Mutational analysis of a minibinder against a histidine phosphatase family protein

The target was a histidine phosphatase family protein from Rhodospirillales.

Target sequence: MKLLLVRHGNTFETGETPVRVGANEDLPLTAAGEDQAHALAAQLKASAIRPDLFVCGPLKRTRRHTEIVMADLAAPGAAEIDPRLTEIDYGAWGGMSDGDIVARFGPAAARELDAWEKESRWPTESTQWMPGAETVMRNLRNLTAELAARLDTDATALVCSSNGILRYFLEFTPGGLAGHQAAGKAKMATGAASLLDIADGEARVLFWNVKAGMQLPDAI

Starting binder sequence: MILSIDDPDDAELAEAIAERLEAMLAEAEKYGLLGTYRGKRLVEMVEEFAETGTLDEDEFEDVVDPDS

A model of the two together, with the target as the first chain:
């Protein structure tokens, strides 16, 4: 089974100061974010990749991104909504810029911001994130197993979520998230796609972080 | 994509990105974030532009992009 991982499109207008957008910040896509969803549909039409199933998180940005892709592909039905694909609840950091986080919580928060960026380490001092890194891992393992049991070995499921969650699919690879993080290859851009080949609970990366509008590697 | 200030087709975009990087550095300094992984990437991009006249547009897009 293949998983086509999709990060939802842009949620900030040009010139806005970015904030931590988690489970409690239900921002819609911008017009540029919607354009990224249309671009992914065009990329898929030009490729050999054909999603057999569409799954997304419950927030506006993931639902709308998936809705646009399905409509442009003329895919029947609606996406399956899975709450396990909801972005991390960033707790007290939710809706705050990094500068505001440090101003409010002090230099310990600067170290926690850095540890998240560098190592995907969850903060424990200035905020309490939910549902917990172990729960995210268990949820994604269970979702992957459920999809694999439902789908043929040559089938593809499109999974639309957020960057905080999607990186944890890399834990199924031989190098794990830590290996990809150390190589600077754990992040996905907004509207980007990644393709995993899933066999026996292990993942192999076929491509990672192909930006909206770029040719998908198996399109030829 | 590598943008060069010496390329007439890139110059306007390269200048806009460089100006935004300088603003982000000033904010990072104000809040004590220059020593972070992201802060060091910002410093490196500004220094590389000053030395070579070039910017990596993909690196810029990654460094400005928060998780969401």
């Amino acid at each position: 089974m293949k998983l086509l991982l999709v990060r939802h499109g842009n949620t900030f207008e040009t010139g806005e100061t970015p904030v931590r957008v988690g489970a409690n910040e239900d921002l819609p896509l911008t017009a540029a974010g919607e354009d990224q969803a249309h671009a992914l549909a065009a990329q898929l039409k030009a490729s050999a990749i054909r999603p057999d199933l569409f799954v997304c998180g419950p927030l506006k940005r993931t639902r709308r991104h998936t809705e646009i892709v399905m409509a442009d592909l003329a895919a029947p039905g609606a996406a399956e909504i899975d709450p396990r694909l909801t972005e991390i609840d960033y707790g007290a950091w939710g809706g705050m810029s990094d500068g505001d986080i440090v101003a409010r919580f002090g230099p310990a928060a600067a170290r926690e911001l850095d540890a998240w960026e560098k190592e995907s380490r969850w903060p424990t001092e200035s905020t309490q994130w939910m549902p917990g890194a172990e729960t995210v891992m268990r949820n994604l393992r269970n979702l992957t197993a459920e999809l694999a049991a439902r789908l043929d070995t040559d089938a593809t499921a499109l999974v639309c979520s957020s960057n905080g969650i999607l990186r944890y699919f890399l834990e199924f690879t031989p190098g794990g998230l830590a290996g990809h993080q150390a190589a600077g290859k754990a992040k996905m851009a907004t509207g980007a796609a990644s393709l995993l080949d899933i066999a026996d609970g292990e993942a192999r990366v076929l491509f990672w972080n192909v930006k909206a509008g770029m040719q998908l590697p198996d399109a030829i | 994509m590598i943008l060069s200030i010496d390329d007439p087709d890139d110059a306007e975009l390269a200048e806009a990105i460089a100006e935004r990087l300088e603003a982000m550095l000033a904010e990072a300094e104000k809040y004590g974030l220059l020593g972070t992984y992201r802060g060091k990437r910002l410093v490196e991009m500004v220094e590389e532009f000053a030395e070579t006249g070039t910017l990596d547009e993909d690196e810029f897009e990654d460094v400005v992009d928060p998780d969401s």

All structures and binding effects described here were predicted by computation, and none was measured in an experiment.

Variant 1. L33Y and D67M were introduced together into the starting binder. Leu33, in the loop after the first helix, had rested against target Val102 and Ala110. Asp67, in the C-terminal tail, had formed hydrogen bonds to target Trp116 and Asn163 and a salt bridge to target Arg167. The variant scored far below the parent sequence and was discarded. It could not be placed reliably on the target. Crowding by the tyrosine ring and loss of the aspartate's polar contacts were both plausible causes, which this pairing could not separate.

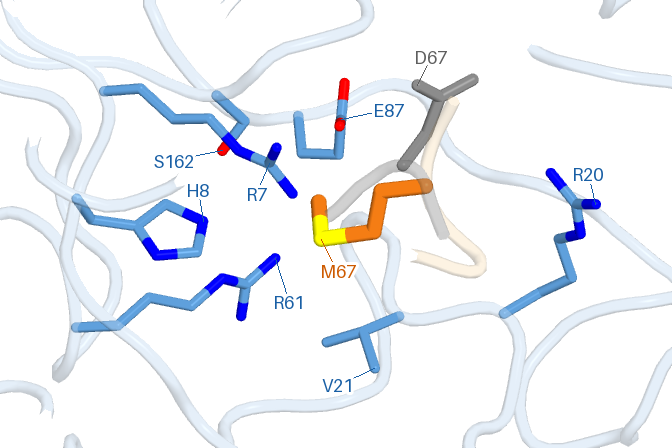
D67M is shown with target Arg7, His8, Arg20 and Glu87, with the old side chain in gray, the new one in orange and target residues in blue. Dashes in these pictures mark polar contacts in a single prediction; only those that persist from model to model count as bonds in the text.

Variant 2. Y31I replaced a tyrosine in the first helix that lay against target Gly99 and Ala103. The mutation was predicted to destabilize the complex severely, and no dependable binding geometry emerged. Glycine and alanine leave a flat patch on a helix surface that an aromatic ring can cover well. The shorter, β-branched isoleucine probably could not cover it in the same way.

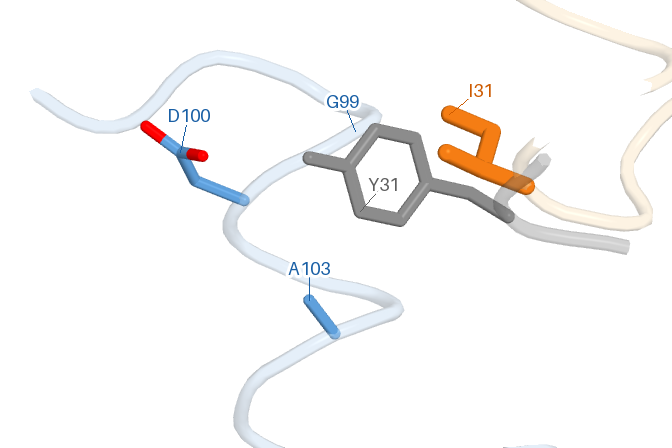
Y31I is shown with target Gly99, Asp100 and Ala103.

Variant 3. Y37Q altered a residue in the second helix whose backbone was hydrogen-bonded to target Asp114 and whose side chain contacted target Glu117 and Lys118. This variant scored above the starting design and became the parent sequence. Gln37 kept the backbone bond and the contact with Lys118, but no longer leaned on Glu117. In the tail, binder Ser68 lost its backbone hydrogen bond to target Asn163. These losses did not explain the gain, although a flexible, polar amide may suit this charged surface better than a bulky ring.

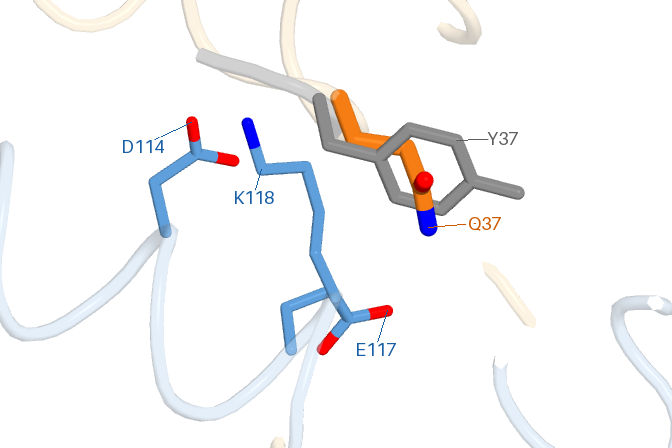
Y37Q is shown with target Asp114, Glu117 and Lys118.

Variant 4. D65Q removed a charge from the tail. Asp65 had formed a salt bridge to target Arg7, and had engaged target Lys187 through both a backbone hydrogen bond and close packing. A large destabilization of the complex was predicted. Gln65 made a hydrogen bond to target Asn10 in place of these contacts, and binder Pro66 lost its interactions with target Phe12 and Arg20. Binder Asp67 and Ser68 gained hydrogen bonds to target Trp116, Arg7 and Asn163, apparently without making up the loss. The carboxylate seemed to be what anchored this part of the tail between the target's basic side chains.

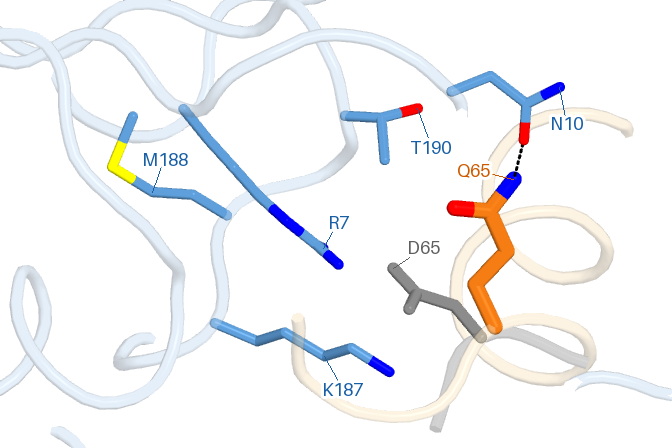
D65Q is shown with target Arg7, Asn10 and Lys187.

Variant 5. D65Y put an aromatic ring in place of the same aspartate, the partner of target Arg7 and Lys187. The variant scored below the parent sequence, though by less than D65Q had. Tyr65 settled against target Phe12 and Pro18, and a few contacts appeared elsewhere, including one between binder Glu27 and target Gly99. However, the salt bridge to Arg7 was gone, as were those from binder Asp58 to target Lys211 and from binder Asp62 to target Lys187. Hydrophobic packing may have offered partial compensation for the disrupted charge network.

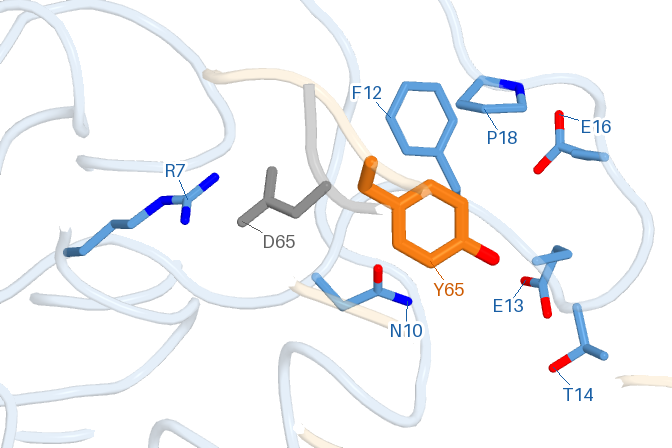
D65Y is shown with target Arg7, Asn10, Phe12 and Pro18.

Variant 6. R38H shortened an arginine in the second helix that formed salt bridges to target Asp98 and Glu117, while also lying near the like charges of target Arg20 and Lys187. The mutation was predicted to destabilize the complex markedly. His38 only grazed Glu117, and a new salt bridge between binder Asp67 and target Arg20 did not rescue the design. Histidine is shorter and mostly neutral, so it presumably could not pair with the acidic residues. Their attraction to arginine appeared to outweigh any repulsion from the nearby positive charges.

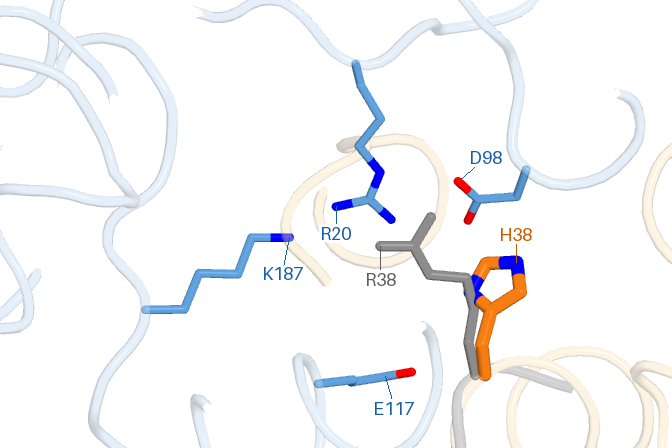
R38H is shown with target Arg20, Asp98, Glu117 and Lys187.

Variant 7. D65M and S68Y made the tail more hydrophobic. Asp65 had engaged target Arg7 and Lys187, and the terminal Ser68 had touched target Val21 while forming a backbone hydrogen bond to Arg7. The pair scored far below the parent sequence. Met65 lay against target Phe12 and Pro18, and Tyr68 against Phe12 and Val21, with neither retaining its bond to Arg7. Binder Pro66 also lost its hold on target Phe12 and Arg20. The result agreed with a need for negative charge at position 65, but the contribution of Tyr68 could not be isolated.

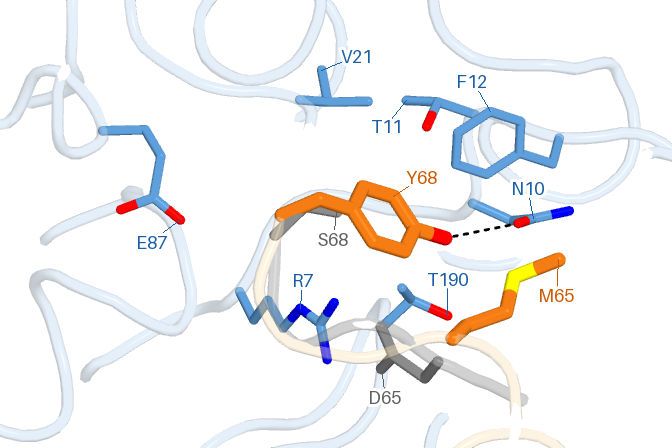
S68Y and D65M are shown with target Arg7, Asn10, Phe12 and Val21.

Variant 8. E15A changed a glutamate in the first helix that had no persistent contact with the target. The variant scored about level with the parent sequence, which was retained. Ala15 likewise stayed clear of the target. Alanine is readily accommodated in helices, and this position probably lay too far from the interface to matter.

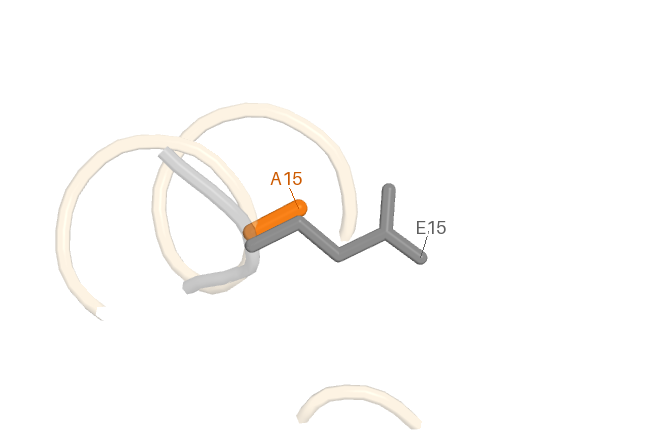
E15A is shown with no target residue close enough to be drawn.

Variant 9. Y31T was combined with P66E. In the parent sequence, Tyr31 covered target Gly99, Val102 and Ala103, while Pro66 in the tail sat against target Phe12 and Pro18 and made a backbone hydrogen bond to target Arg20. Together the mutations were predicted to be strongly destabilizing, and the binder's position on the target became uncertain. Threonine, like the isoleucine tried earlier, is small and β-branched, so loss of the ring may have been sufficient. A glutamate beside the nonpolar Phe12 and Pro18 could have added to the cost.

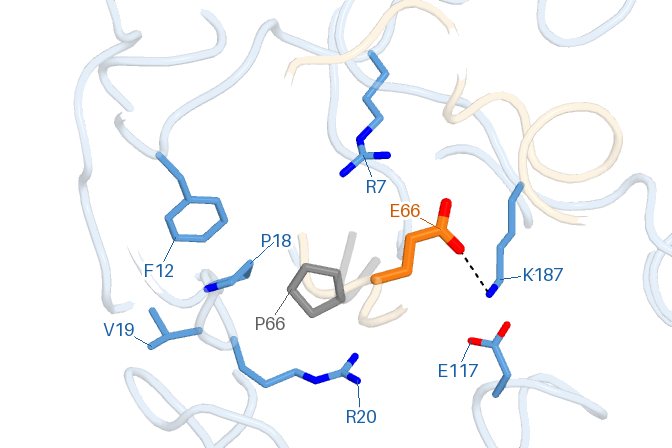
P66E is shown with target Phe12, Pro18 and Arg20.

Variant 10. T36D introduced a carboxylate just before the second helix, where the loop residue Thr36 had been in contact with target Asp114. The variant scored far below the parent sequence, and the prediction did not settle on a trustworthy arrangement of the two chains. Repulsion between the new aspartate and Asp114 was a likely cause. It could also have disturbed the neighboring bond between Asp114 and the backbone of binder Gln37.

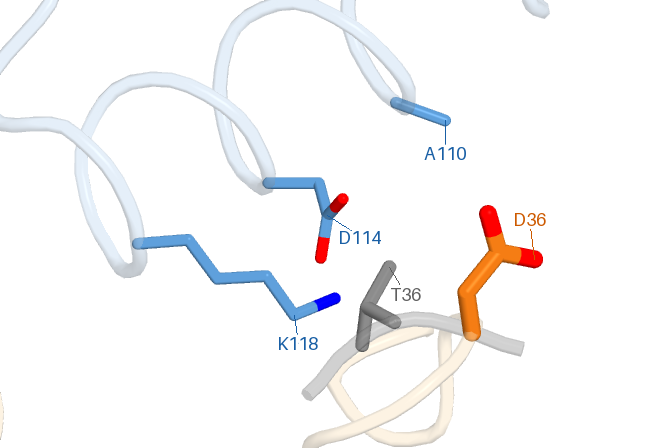
T36D is shown with target Ala110, Asp114 and Lys118.

Variant 11. L33Y was tested alone, replacing the leucine that nestled against target Asp98, Val102 and Ala110. The complex was predicted to be greatly destabilized, with no well-defined placement of the binder. This mutation was therefore damaging enough to account for the result of variant 1, leaving the effect of D67M unknown. The small hydrophobic site seemed to fit leucine closely and to have little room for a long, rigid ring.

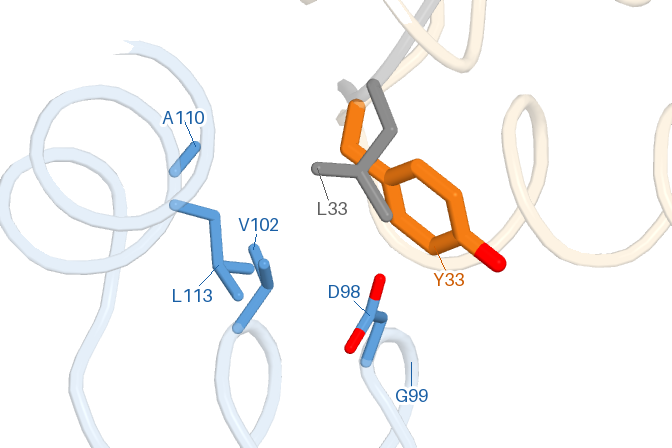
L33Y is shown with target Asp98, Val102, Ala110 and Leu113.

Variant 12. D62P and D65Q removed both aspartates that contacted target Lys187. Asp62, in the third helix, had held this lysine through a salt bridge, a backbone hydrogen bond and packing, and Asp65 had also paired with target Arg7. The variant fell far below the parent sequence in score, and its binding mode was unresolved. Because D65Q had already been very costly alone, the role of D62P could not be established. Proline would nevertheless be expected to strain the helix as well as remove the charge.

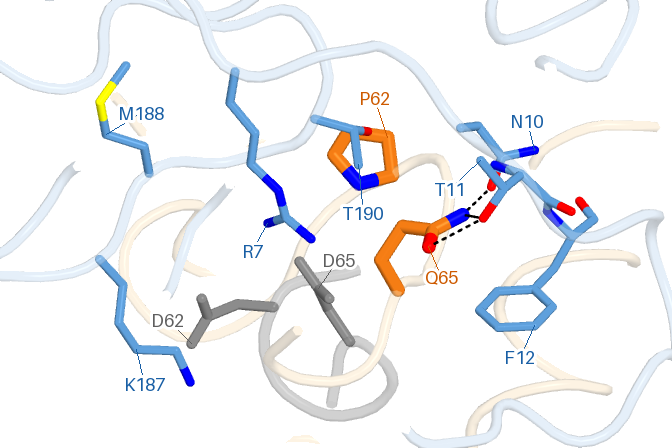
D65Q and D62P are shown with target Arg7, Asn10 and Lys187.

Variant 13. T36E placed a longer acidic side chain at the threonine that touched target Asp114. Substantial destabilization of the complex was predicted, and no credible bound arrangement was obtained. The extra reach of glutamate gave no evident relief compared with aspartate. The two results suggested that negative charge was unwelcome beside Asp114, although loss of threonine's compact, branched shape could also explain both.

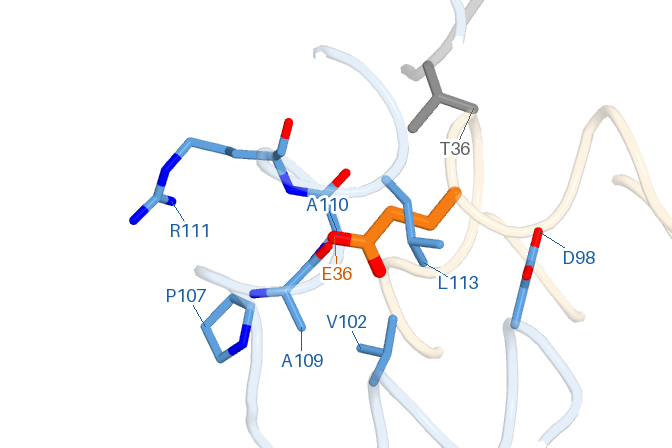
T36E, laid onto the pose of the parent sequence, is shown with target Val102, Ala110, Arg111 and Leu113.

Variant 14. L33M was paired with S68G. Leu33 had contacted target Asp98, Val102 and Ala110, and Ser68 had contacted target Val21 and bonded to target Arg7 through its backbone. This combination scored far below the parent sequence. Met33 retained only the contact with Val102, and Gly68 merely brushed the pocket around target Arg7, His8 and Val21. Binder Arg41 gained a salt bridge to target Glu117, and binder Pro66 a contact with target Val19. Looser packing at both mutated positions probably outweighed these additions, though the share of each was unclear.

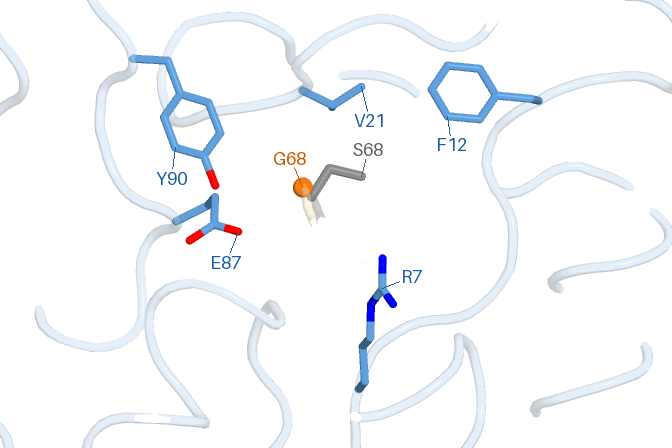
S68G is shown with target Arg7, Val21, Glu87 and Tyr90.

Variant 15. P66V and D67G changed adjacent tail residues. Pro66 had rested on target Phe12 and Pro18, with a backbone hydrogen bond to target Arg20. Asp67 had formed a hydrogen bond to target Asn163 and a salt bridge to target Arg167, and had lain against target Lys187. The pair was predicted to stabilize the complex, and the variant became the new parent sequence. Val66 kept the backbone bond and packed against Pro18 and Arg20, whereas Gly67 made only glancing contacts near target Arg7, Glu87 and Asn163. Binder Ser68 regained its backbone bond to Asn163. A more flexible tail may have seated better in the pocket, or removing the aspartate may have avoided the cost of burying a charge. Neither mutation could be credited alone.

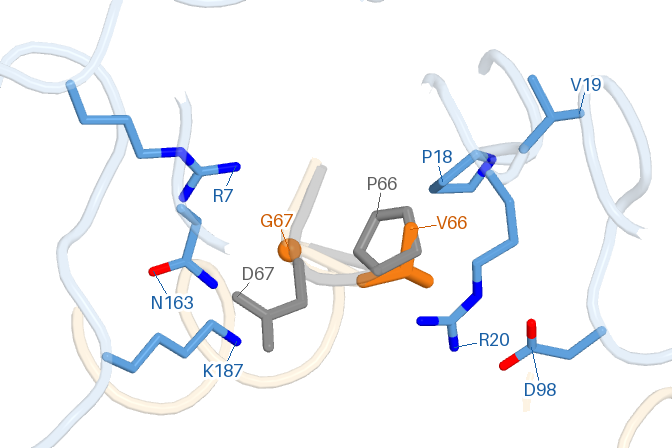
D67G and P66V are shown with target Arg7, Pro18, Arg20, Asn163 and Lys187.

Variant 16. M24N and S68G were introduced into the updated parent sequence. Met24, in the first helix, had no lasting target contact, while Ser68 touched target Val21 and made backbone hydrogen bonds to target Arg7 and Asn163. The variant scored below its parent and was not kept. Asn24 remained away from the target. Gly68 exchanged the serine's contacts for a backbone bond to target His8, and binder Asp65 no longer packed against target Lys187. Weaker anchoring of the terminus was a plausible cause, but asparagine is a poor helix former and may also have affected the binder's fold.

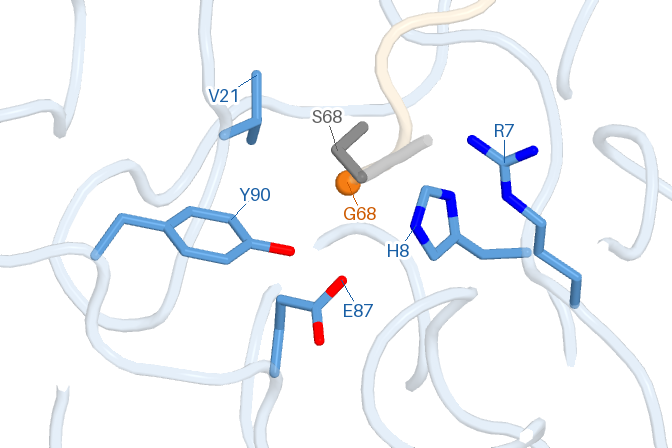
S68G is shown with target Arg7, His8, Val21 and Glu87.

Variant 17. L33Q was combined with G67S. Leu33 had occupied the site formed by target Asp98, Val102 and Ala110, and Gly67 had lightly touched the region around target Arg7, Glu87 and Asn163. The mutations were predicted to destabilize the complex considerably, leaving the binder without a reliable position. A polar amide was probably a poor match for Val102 and Ala110, consistent with the lower scores of every other variant that replaced Leu33. Serine might also have restricted the tail, but it was not tested separately.

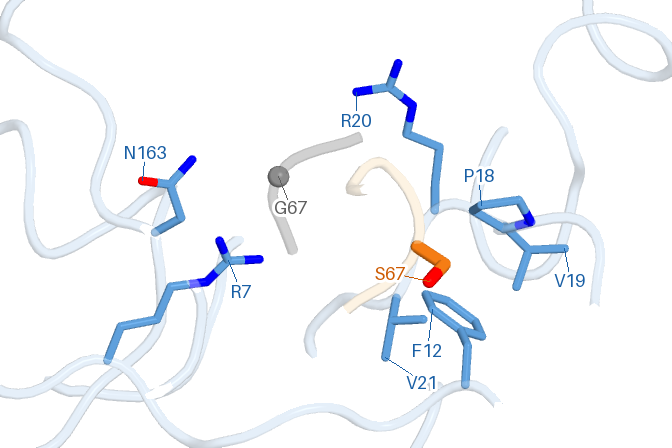
G67S, laid onto the pose of the parent sequence, is shown with target Arg7, Pro18, Arg20 and Asn163.

The best design was variant 15, which carried Y37Q, P66V and D67G. It scored far above the starting design, and its interface was predicted with confidence.

Final binder sequence: MILSIDDPDDAELAEAIAERLEAMLAEAEKYGLLGTQRGKRLVEMVEEFAETGTLDEDEFEDVVDVGS

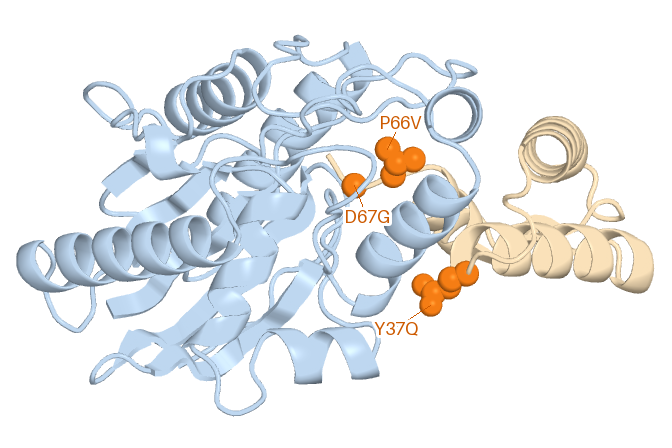
The whole final complex is shown with the target in pale blue, the binder in pale orange and the side chains that differ from the start as orange spheres.

Along the target's helical face, the predictions favored an aromatic ring at binder position 31 over target Gly99 and Ala103, and leucine at position 33 against target Val102 and Ala110. Next to these, they favored the small, neutral Thr36 beside target Asp114, glutamine over tyrosine at position 37, and the long, positive Arg38 reaching target Glu117. Smaller β-branched residues at position 31, tyrosine at 33, acids at 36 and histidine at 38 were disfavored.

At the target's basic surface, the predictions favored acidic binder residues. The clearest case was Asp65, paired with target Arg7 and Lys187, for which neither an amide nor a hydrophobic side chain could substitute. Binder Asp62 and Asp58 formed further salt bridges to target Lys187 and Lys211, although neither was mutated alone. At the end of the tail, the preferred arrangement was Val66 with Gly67, followed by Ser68, which allowed backbone hydrogen bonds to target Arg20, Arg7 and Asn163. Variants that gave up the binder's established salt bridges for hydrophobic contacts in the tail were predicted to bind less well.